Designing a nanobody against a Bacteroidota alpha/beta hydrolase

The site on this alpha/beta hydrolase from Bacteroidota asks a binder to deal with several kinds of chemistry in a small area. Its strands and loops put methionines beside lysine, arginine and exposed backbone groups, while acidic residues, a histidine and a leucine lie nearby. Covering the nonpolar parts also strips water from their polar neighbours, which then need new partners.

The target sequence, which may be one domain of the protein, is: MDFKQIDYLKMGNSRQQKAYDVLTAFQVFEKLKPYTPLLAGTIPIEIDLPGSDLDIICECGDHEDFASFLKETFGTMEGFEMKMKMFQGRTSTIANFTLEGIPVEIFGQQYPSAQQHAFRHMLVEHRILQERGVCFKAEVIRLKTEGMKTEPAFAYLLALEGDPYLALLELE

The starting binder is a nanobody (VHH) with this sequence: QVQLQESGGGLVQAGGSLRLSCAASGNNFRIDDAGWYRQAPGKEREFVAGIYEDITDYADSVKGRFTISRDNAKNTVYLQMNSLKPEDTAVYYCAATTNRDDTIYWGQGTQVTVSS

Modelled complex:
């Protein structure tokens, strides 16, 4: 599975097919191309819940330029909001909006997209799902339905100790 | 009102060391997330090092040479810079959030110049 492209969504489940249609109709990845966009999160690996969003990870340079670009490009989309946050000393630009009923989040840092935690988490989680099979996947979804976040759910089922988000990356 | 003040910059020969400090002033807050950035002439501001609780992160260009640390009692973040190179020449900025909100506060910057 090549998660650096979105083509796998086209023949996926119904939520993935809708995501593909919306992303291509609005040319989201084409518009974000200068920022090396990658789709991450739960929809690509089929552990999404109702209401899960499309998470798009970007590498940006200047955050003010990136924020201006996002506002100019997506600012008229339903529910558009944008903020800056800091995560472990790194400044991040976050935009949220809705496309054809699908929530979208664009997350940018001055850091290569493929090395950002969200994308690495998705890759590790996908490998674990492939290795452990359908019963493990069902347990992940059950825990998430009960209110647990994704990485904590994986860490619980794998009996990992410490911070789930860091512990899971150690299995890369 | 939260204010960040960098200090410790200056001129140093290649191979030398400097220690930068970022003191946060104001009432009734603690530094939460913090980082150091730098901007060389004609370049974009770039991440150098970050710290949240006990977790640290570094740009590849400074790993093994720079160490970020914090003193919560003094609301101060430090950057120990060792084995300095001319390419480390830049204005260094600290950035931080506090326990009061998600606002990112920036310092005024301190010049570091590394001569060959």
């Amino acid at each position: 599975m090549d998660f650096k492209q979105i083509d796998y969504l086209k023949m996926g489940n119904s939520r993935q097919q809708k995501a593909y249609d919306v992303l291509t109709a609005f040319q989201v990845f084409e518009k974000l191309k200068p920022y090396t966009p990658l789709l991450a999160g739960t929809i690509p690996i089929e552990i999404d819940l109702p209401g899960s969003d499309l998470d798009i990870i970007c590498e940006c340079g200047d955050h003010e330029d990136f924020a201006s670009f996002l506002k100019e490009t997506f600012g008229t989309m339903e529910g558009f909001e944008m903020k800056m946050k800091m995560f472990q000393g790194r400044t991040s630009t976050i935009a949220n909006f809705t496309l054809e009923g699908i929530p979208v989040e664009i997350f940018g840092q001055q850091y290569p997209s493929a090395q950002q935690h969200a994308f690495r988490h998705m890759l590790v989680e996908h490998r674990i799902l492939q290795e452990r099979g359908v019963c493990f996947k069902a347990e992940v979804i059950r825990l998430k339905t009960e209110g647990m976040k994704t990485e904590p759910a994986f860490a619980y089922l794998l009996a990992l100790e410490g911070d789930p988000y860091l512990a899971l990356l150690e299995l890369e | 009102q939260v204010q960040l003040q960098e200090s410790g910059g200056g001129l140093v020969q290649a191979g030398g060391s400097l220690r930068l400090s970022c003191a946060a002033s104001g009432n009734n807050f603690r530094i939460d997330d913090a980082g150091w950035y730098r901007q060389a002439p004609g370049k974009e501001r770039e991440f150098v090092a970050g710290i949240y609780e006990d977790i640290t992160d570094y740009a590849d260009s400074v790993k093994g040479r720079f160490t970020i640390s914090r003193d919560n009692a003094k609301n101060t973040v430090y950057l120990q810079m060792n084995s300095l190179k001319p390419e480390d020449t830049a204005v260094y900025y600290c950035a931080a959030t506090t326990n009061r909100d998600d606002t990112i506060y920036w310092g005024q910057g301190t010049q570091v110049t590394v001569s060959s």

Every structure and effect on binding described here is computed, not measured. Residues are numbered sequentially along each chain, without an antibody numbering scheme. Each design adds substitutions to the reference, meaning the best design so far, initially the starting nanobody.

The first design makes E53L and I55Y in CDR2. Binder E53 has no consistent partner, and I55 rests against target L166. The pair is predicted to strengthen binding and becomes the reference. L53 now lies against target D163, while Y55 keeps L166, reaches target Q88 and H117, and hydrogen bonds to the histidine. Removing a negative charge near an aspartate and adding a ring with a polar tip could both help, but their effects are not separated.

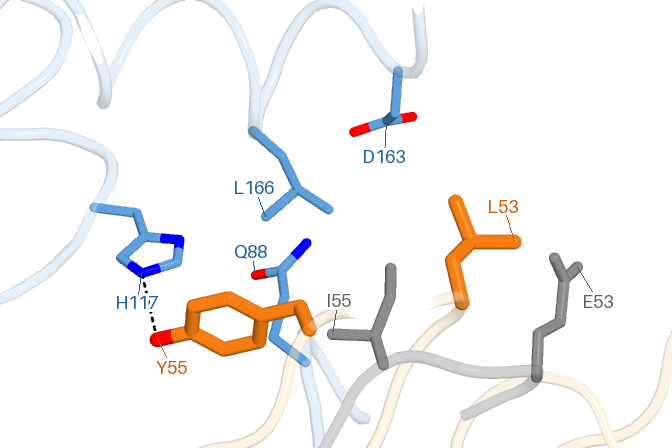
Binder substitutions I55Y and E53L, with old side chains in gray, new ones in orange, and target Q88, H117, D163 and L166 in blue. In every panel, a dashed line is a polar contact in that particular model; some don't hold up in repeat predictions, and the text doesn't count them.

A34M in CDR1 comes together with Y55F. Binder A34 only grazes target M86 and G89, while Y55 touches target Q88, H117 and L166. This design ranks far worse, and the reference stays. M34 remains marginal to the interface, and F55 keeps H117 and L166 but loses the hydrogen bond and Q88. The missing hydroxyl is a plausible cause, though methionine could also strain the nanobody's own packing.

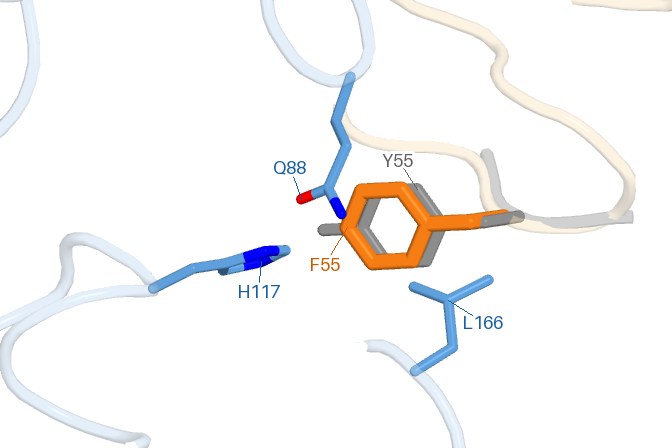
Binder Y55F beside target Q88, H117 and L166.

G50T adds a branched side chain in CDR2, where the glycine lightly brushes target Q88 and G89. The result is a much poorer predicted binder and is dropped. It cannot be placed reliably on the target, so its contacts are unknown. There may be too little room for threonine so close to the target's loop.

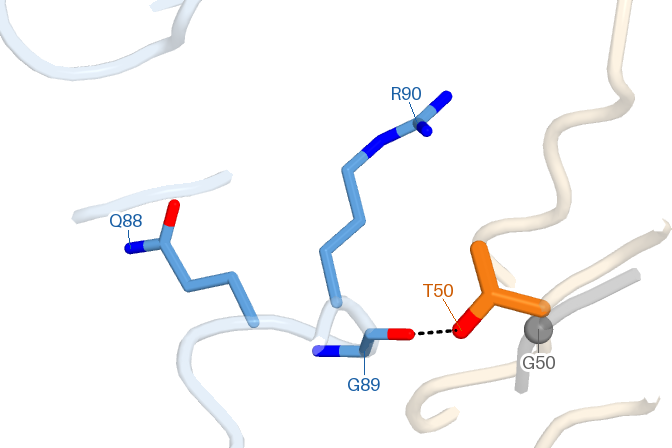
Binder G50T with target Q88, G89 and R90.

At the base of CDR3, A95L enlarges an alanine that just reaches target M86. It ranks worse and is not kept. Leucine makes fuller contact with M86, while binder Y37 loses its hydrogen bond to the backbone of target G89 and gains one to T91. The added bulk may shift the surrounding fit enough to outweigh the new nonpolar contact.

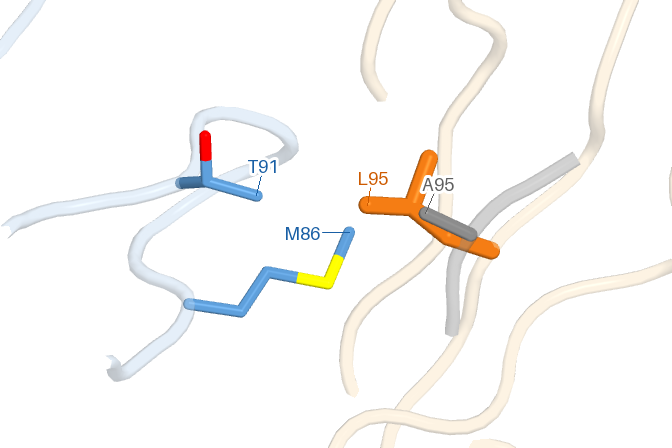
Binder A95L near target M86 and T91.

L53N and A96F replace the leucine lying against target D163 and a CDR3 alanine at the fringe of target M86. Together they are predicted to weaken binding, so neither is retained. N53 scarcely reaches D163, F96 gains nothing on M86, and binder Y37 no longer rests against target T91. Looser packing may be responsible, even though binder E44 is no longer close to the like charge of target D62.

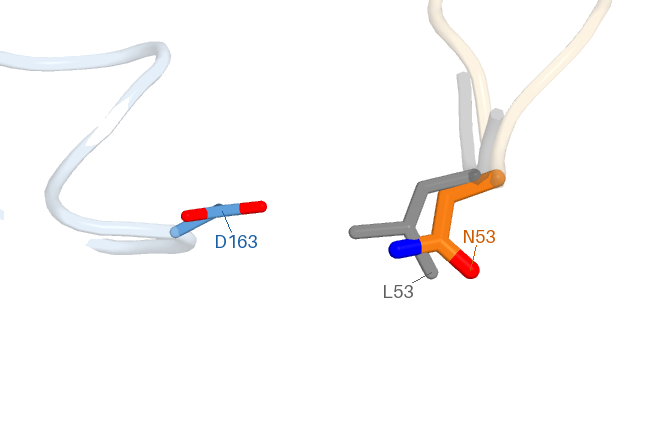
Binder L53N next to target D163.

D33F changes a CDR1 aspartate that sits against target M86, F87 and Q88 and hydrogen bonds to the backbone of Q88 and G89. The design is a poorer predicted binder and is set aside. The nanobody adopts a different pose, with F33 against target M84 and M86. A phenyl ring cannot replace those hydrogen bonds, which suggests that the aspartate helps fix the binder's position.

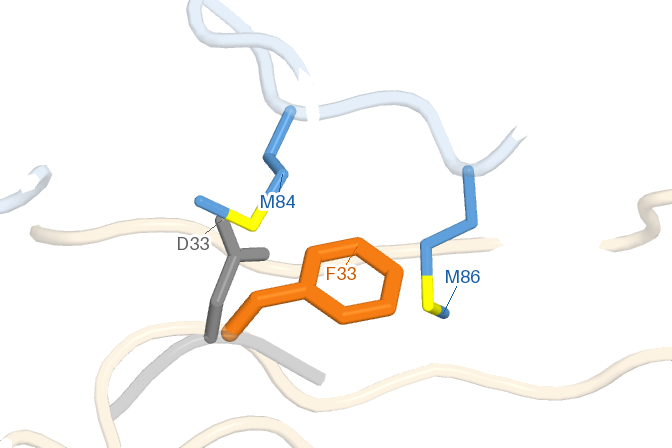
Binder D33F with target M84 and M86, the old binder overlaid on the new pose.

T97S, R100D and I104V all fall in CDR3. Binder T97 touches target M86, R100 has no lasting contact, and I104 lies across target M84, K85 and M86. The combination ranks better and becomes the reference. S97 keeps M86, D100 also lacks a partner, and V104 adds target T91 to the isoleucine's contacts. Binder Y37 trades its hydrogen bond to the target G89 backbone for one to T91, and binder F47 leaves G89. Smaller side chains may let CDR3 settle more comfortably. The same Y37 exchange accompanies A95L, so it is no sign of improvement by itself.

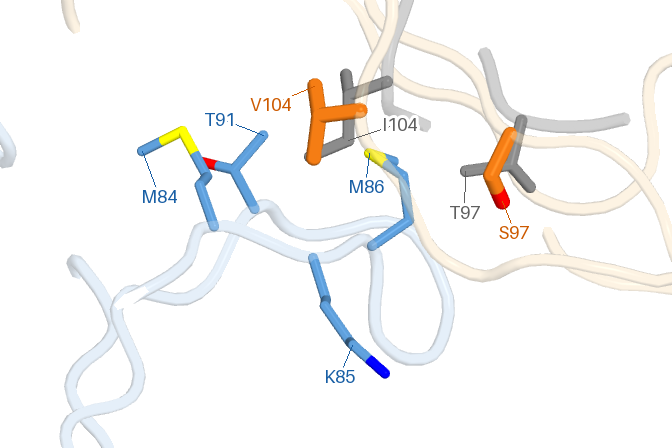
Binder I104V and T97S with target M84, K85, M86 and T91.

D33K, D57W and D102Y each remove a binder aspartate. D33 holds the backbone of target Q88 and G89, D57 forms a salt bridge with target R90, and D102 leans on target K85. Predicted binding weakens sharply, and the reference is unchanged. No dependable pose emerges. Losing acidic groups and adding a lysine opposite a basic stretch is probably unfavorable, but the blame cannot be assigned to one substitution.

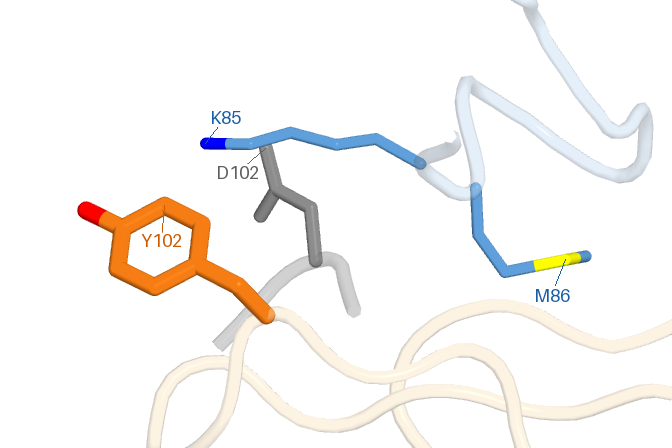
Binder D102Y with target K85 and M86, the variant overlaid on the earlier design's pose.

I51S is paired with V104E. Binder I51, in CDR2, skims target G89, and V104 covers target M84, K85, M86 and T91. The pair ranks much worse and is discarded. Its position on the target is uncertain. Burying a carboxylate between methionines could be costly even with a lysine nearby, and serine at 51 could deprive the nanobody of internal packing.

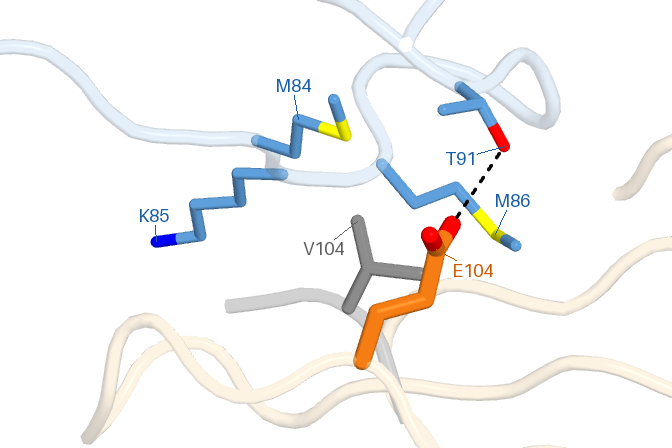
Binder V104E among target M84, K85, M86 and T91.

Another design combines D33G, G50N and Y55L. Binder D33 bonds to the backbone of target Q88 and G89, G50 just meets G89, and Y55 bonds to target H117 while touching L166. This is a far poorer predicted binder and goes no further. No reliable complex is found. The substitutions remove hydrogen-bonding groups and may crowd position 50, as suspected for G50T.

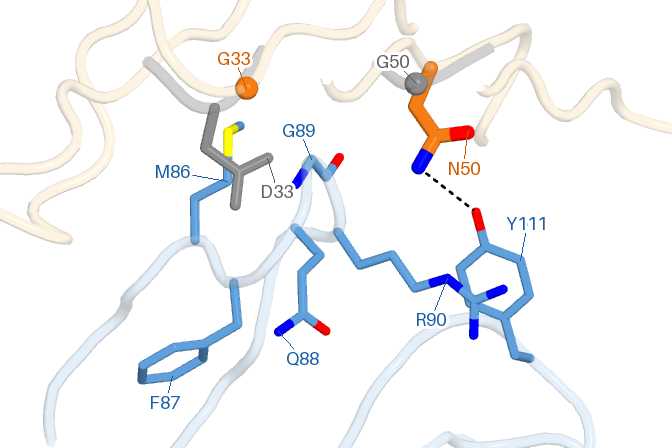
Binder D33G and G50N with target M86, F87, Q88, G89, R90 and Y111.

Y52K replaces a CDR2 tyrosine resting on target Q88, and V104I restores the starting residue where valine meets target M84, K85, M86 and T91. The design ranks worse, leaving the reference in place. Both new residues keep those contacts. However, binder L53 loses target D163 and binder S97 loses target M86, while binder Y37 and F47 regain target G89. This looks like a small resettling of the interface, which either substitution could cause.

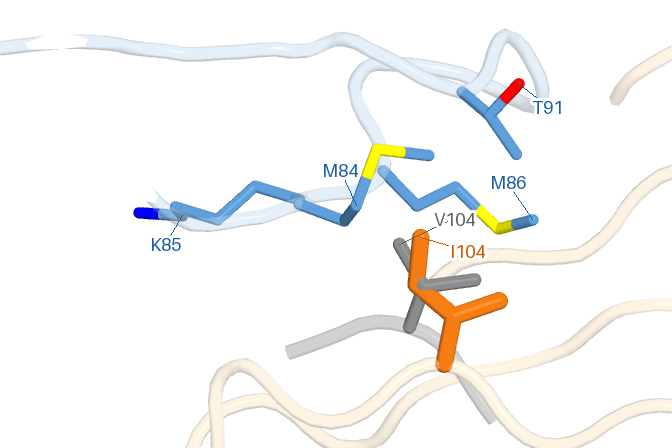
Binder V104I against target M84, K85, M86 and T91.

A95F puts a ring in place of an alanine that, in the current reference, sits against target M86. It is predicted to weaken binding and is not adopted. F95 touches both M86 and target T91, while binder Y37 loses its hydrogen bond to the T91 backbone and gains one to target H63. As with leucine, a larger residue at 95 seems to gain contact at the expense of its neighbours' fit.

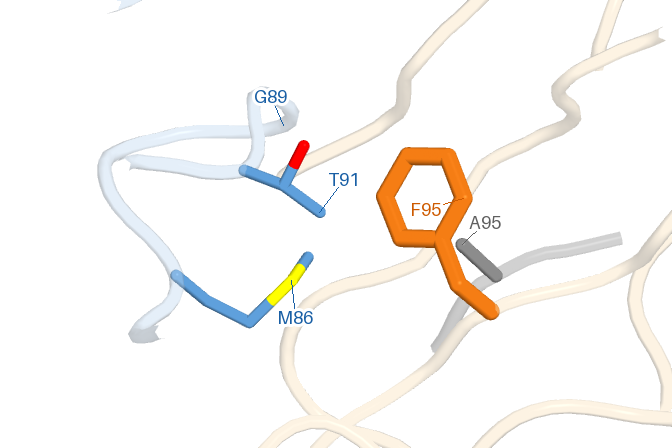
Binder A95F with target M86, G89 and T91.

D33L and D102L exchange aspartates for nonpolar residues of similar shape. Binder D33 bonds to the backbone of target Q88 and G89, and D102 touches target K85. The design ranks far worse and is rejected. It has no well-defined placement. The likely lesson is that shape alone is insufficient, and that at least one of these positions needs its polar chemistry.

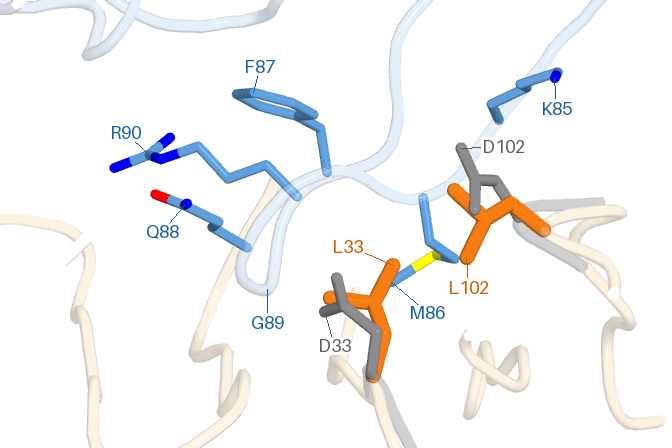
Binder D33L and D102L with target K85, M86, F87, Q88, G89 and R90, the variant overlaid on the earlier design's pose.

D32Y changes a CDR1 aspartate with no regular partner on the target. The result is a better predicted binder and becomes the reference. Y32 makes only glancing contact with target D163, too little to explain the gain. Removing a negative charge near that aspartate is one possibility.

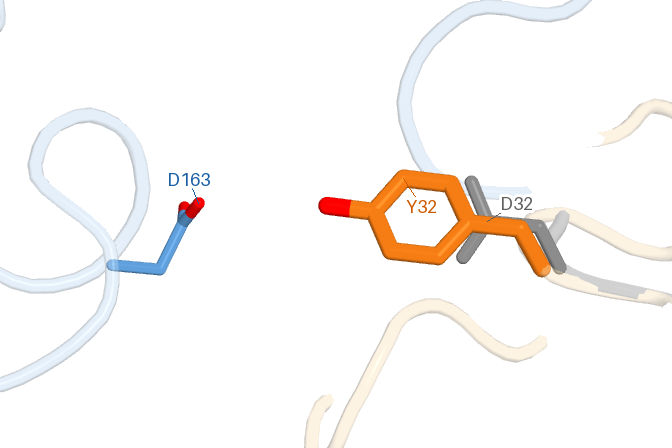
Binder D32Y near target D163.

D57G and D102N neutralize binder residues that form salt bridges with target R90 and K85, respectively. In this reference, the backbone of D102 also hydrogen bonds to that of target M86. The pair is predicted to weaken binding greatly and is dropped. No trustworthy pose results. Asparagine keeps roughly the size of aspartate, so lost charge pairing is a reasonable explanation, although glycine could also loosen CDR2.

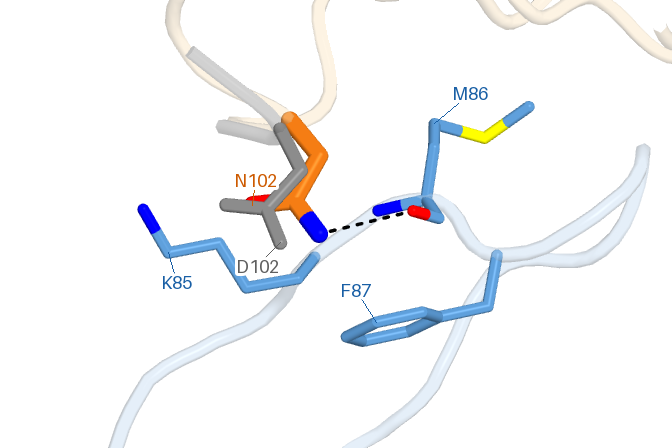
Binder D102N with target K85, M86 and F87.

L53F, D102E and V104A alter size while broadly preserving character. Binder L53 touches target D163 and L166, D102 engages target K85 and the M86 backbone, and V104 spans target M84, K85, M86 and T91. The design ranks much worse, and the reference stands. F53 lies against target L166, L169 and E170, E102 has no stable partner, and A104 hardly reaches M86. Hydrogen bonds from binder D33 to target G89 and from the binder F47 backbone to target Q110 also disappear. CDR3 appears to lose its hold, and keeping the charge at 102 does not preserve the salt bridge in this combination.

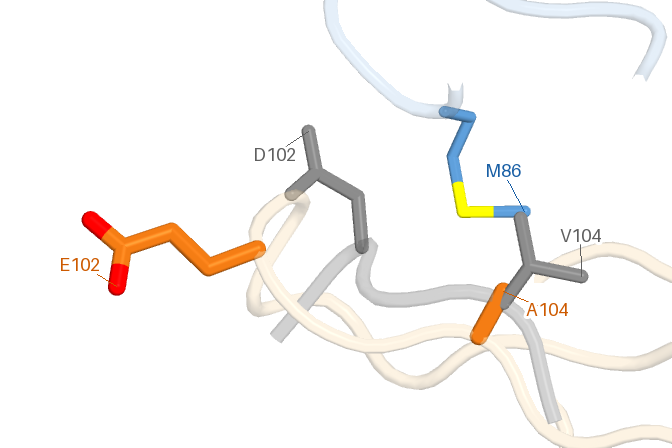
Binder V104A and D102E with target M86, the old binder overlaid on the new pose.

G35T, Y55L and S97Y involve every CDR. Binder G35 grazes target M86 and G89, Y55 bonds to target H117 and touches L166, and S97 rests on M86. The outcome is a far poorer predicted binder, which is not kept. Its binding geometry is unresolved. Crowding around M86 and loss of the tyrosine's hydrogen bond are both possible causes.

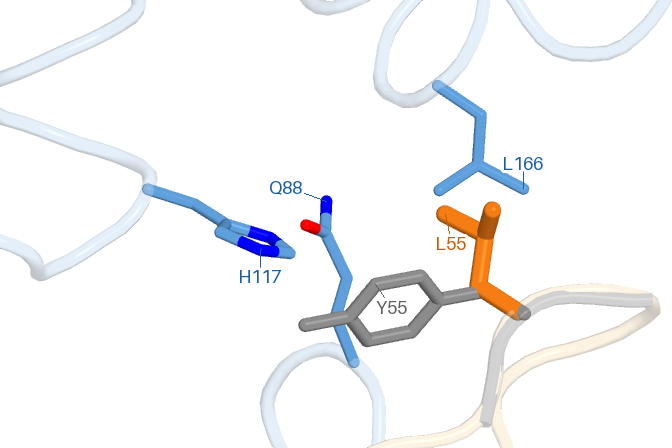
Binder Y55L with target Q88, H117 and L166, the variant overlaid on the earlier design's pose.

V104I, now made alone, lengthens the valine that contacts target M84, K85, M86 and T91. It ranks worse, so valine stays. Isoleucine touches the same residues, but the backbone hydrogen bond between binder D102 and target M86 is lost. The extra carbon may hold CDR3 slightly away from the strand. This isolates a predicted preference for valine that may also contribute to the earlier designs exchanging these residues.

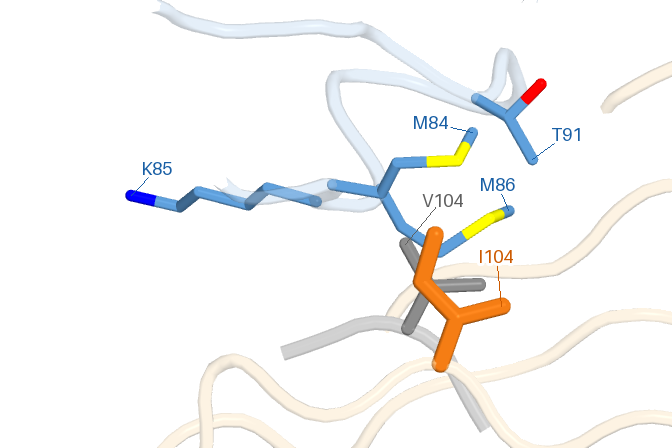
Binder V104I beside target M84, K85, M86 and T91.

The best design overall is the reference established by D32Y. It carries D32Y, E53L, I55Y, T97S, R100D and I104V, ranks far better than the starting nanobody, and has a confidently predicted interface.

Its sequence is: QVQLQESGGGLVQAGGSLRLSCAASGNNFRIYDAGWYRQAPGKEREFVAGIYLDYTDYADSVKGRFTISRDNAKNTVYLQMNSLKPEDTAVYYCAASTNDDDTVYWGQGTQVTVSS

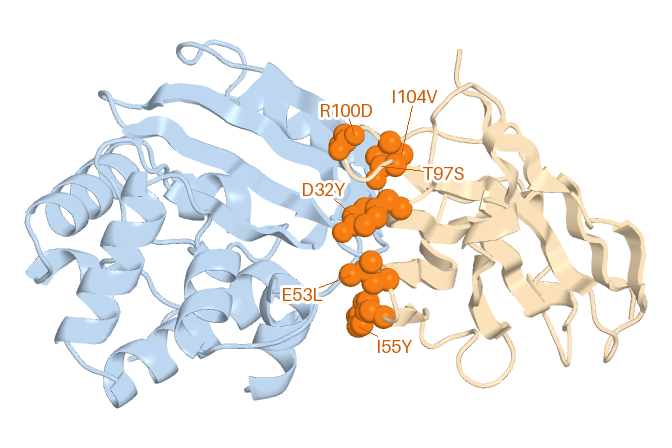
The whole final complex, with the target in pale blue, the binder in pale orange, and side chains that differ from the start as orange spheres.

The predictions favor a binder that fits closely around the target's M84 to T91 stretch. Aspartate at binder position 33 hydrogen bonds to the backbone of target Q88 and G89, and aspartates at 57 and 102 pair with target R90 and K85, though these last positions are tested only in combinations. Compact binder residues suit the space between: glycine at 50, alanine at 95 and valine at 104, with serine at 97 less firmly established. The framework contributes too, with binder Y37 and W106 on target T91, binder F47 on target R90, and the backbones of binder R45 and F47 bonded to target Q110.

Toward target H117, D163 and L166, the predictions favor uncharged binder residues: tyrosine at 32, leucine at 53, and tyrosines at 52 and 55 that hydrogen bond to D163 and H117, respectively. Of these, only the tyrosine at 32 is tested alone. The changes to avoid are added bulk at binder positions 50 and 95, loss of the interface aspartates or the Y55 hydroxyl, and a longer side chain at 104, probably along with a smaller or acidic one. More nonpolar contact with target M86 does not by itself improve predicted binding, and it appears useful only when the surrounding fit is preserved.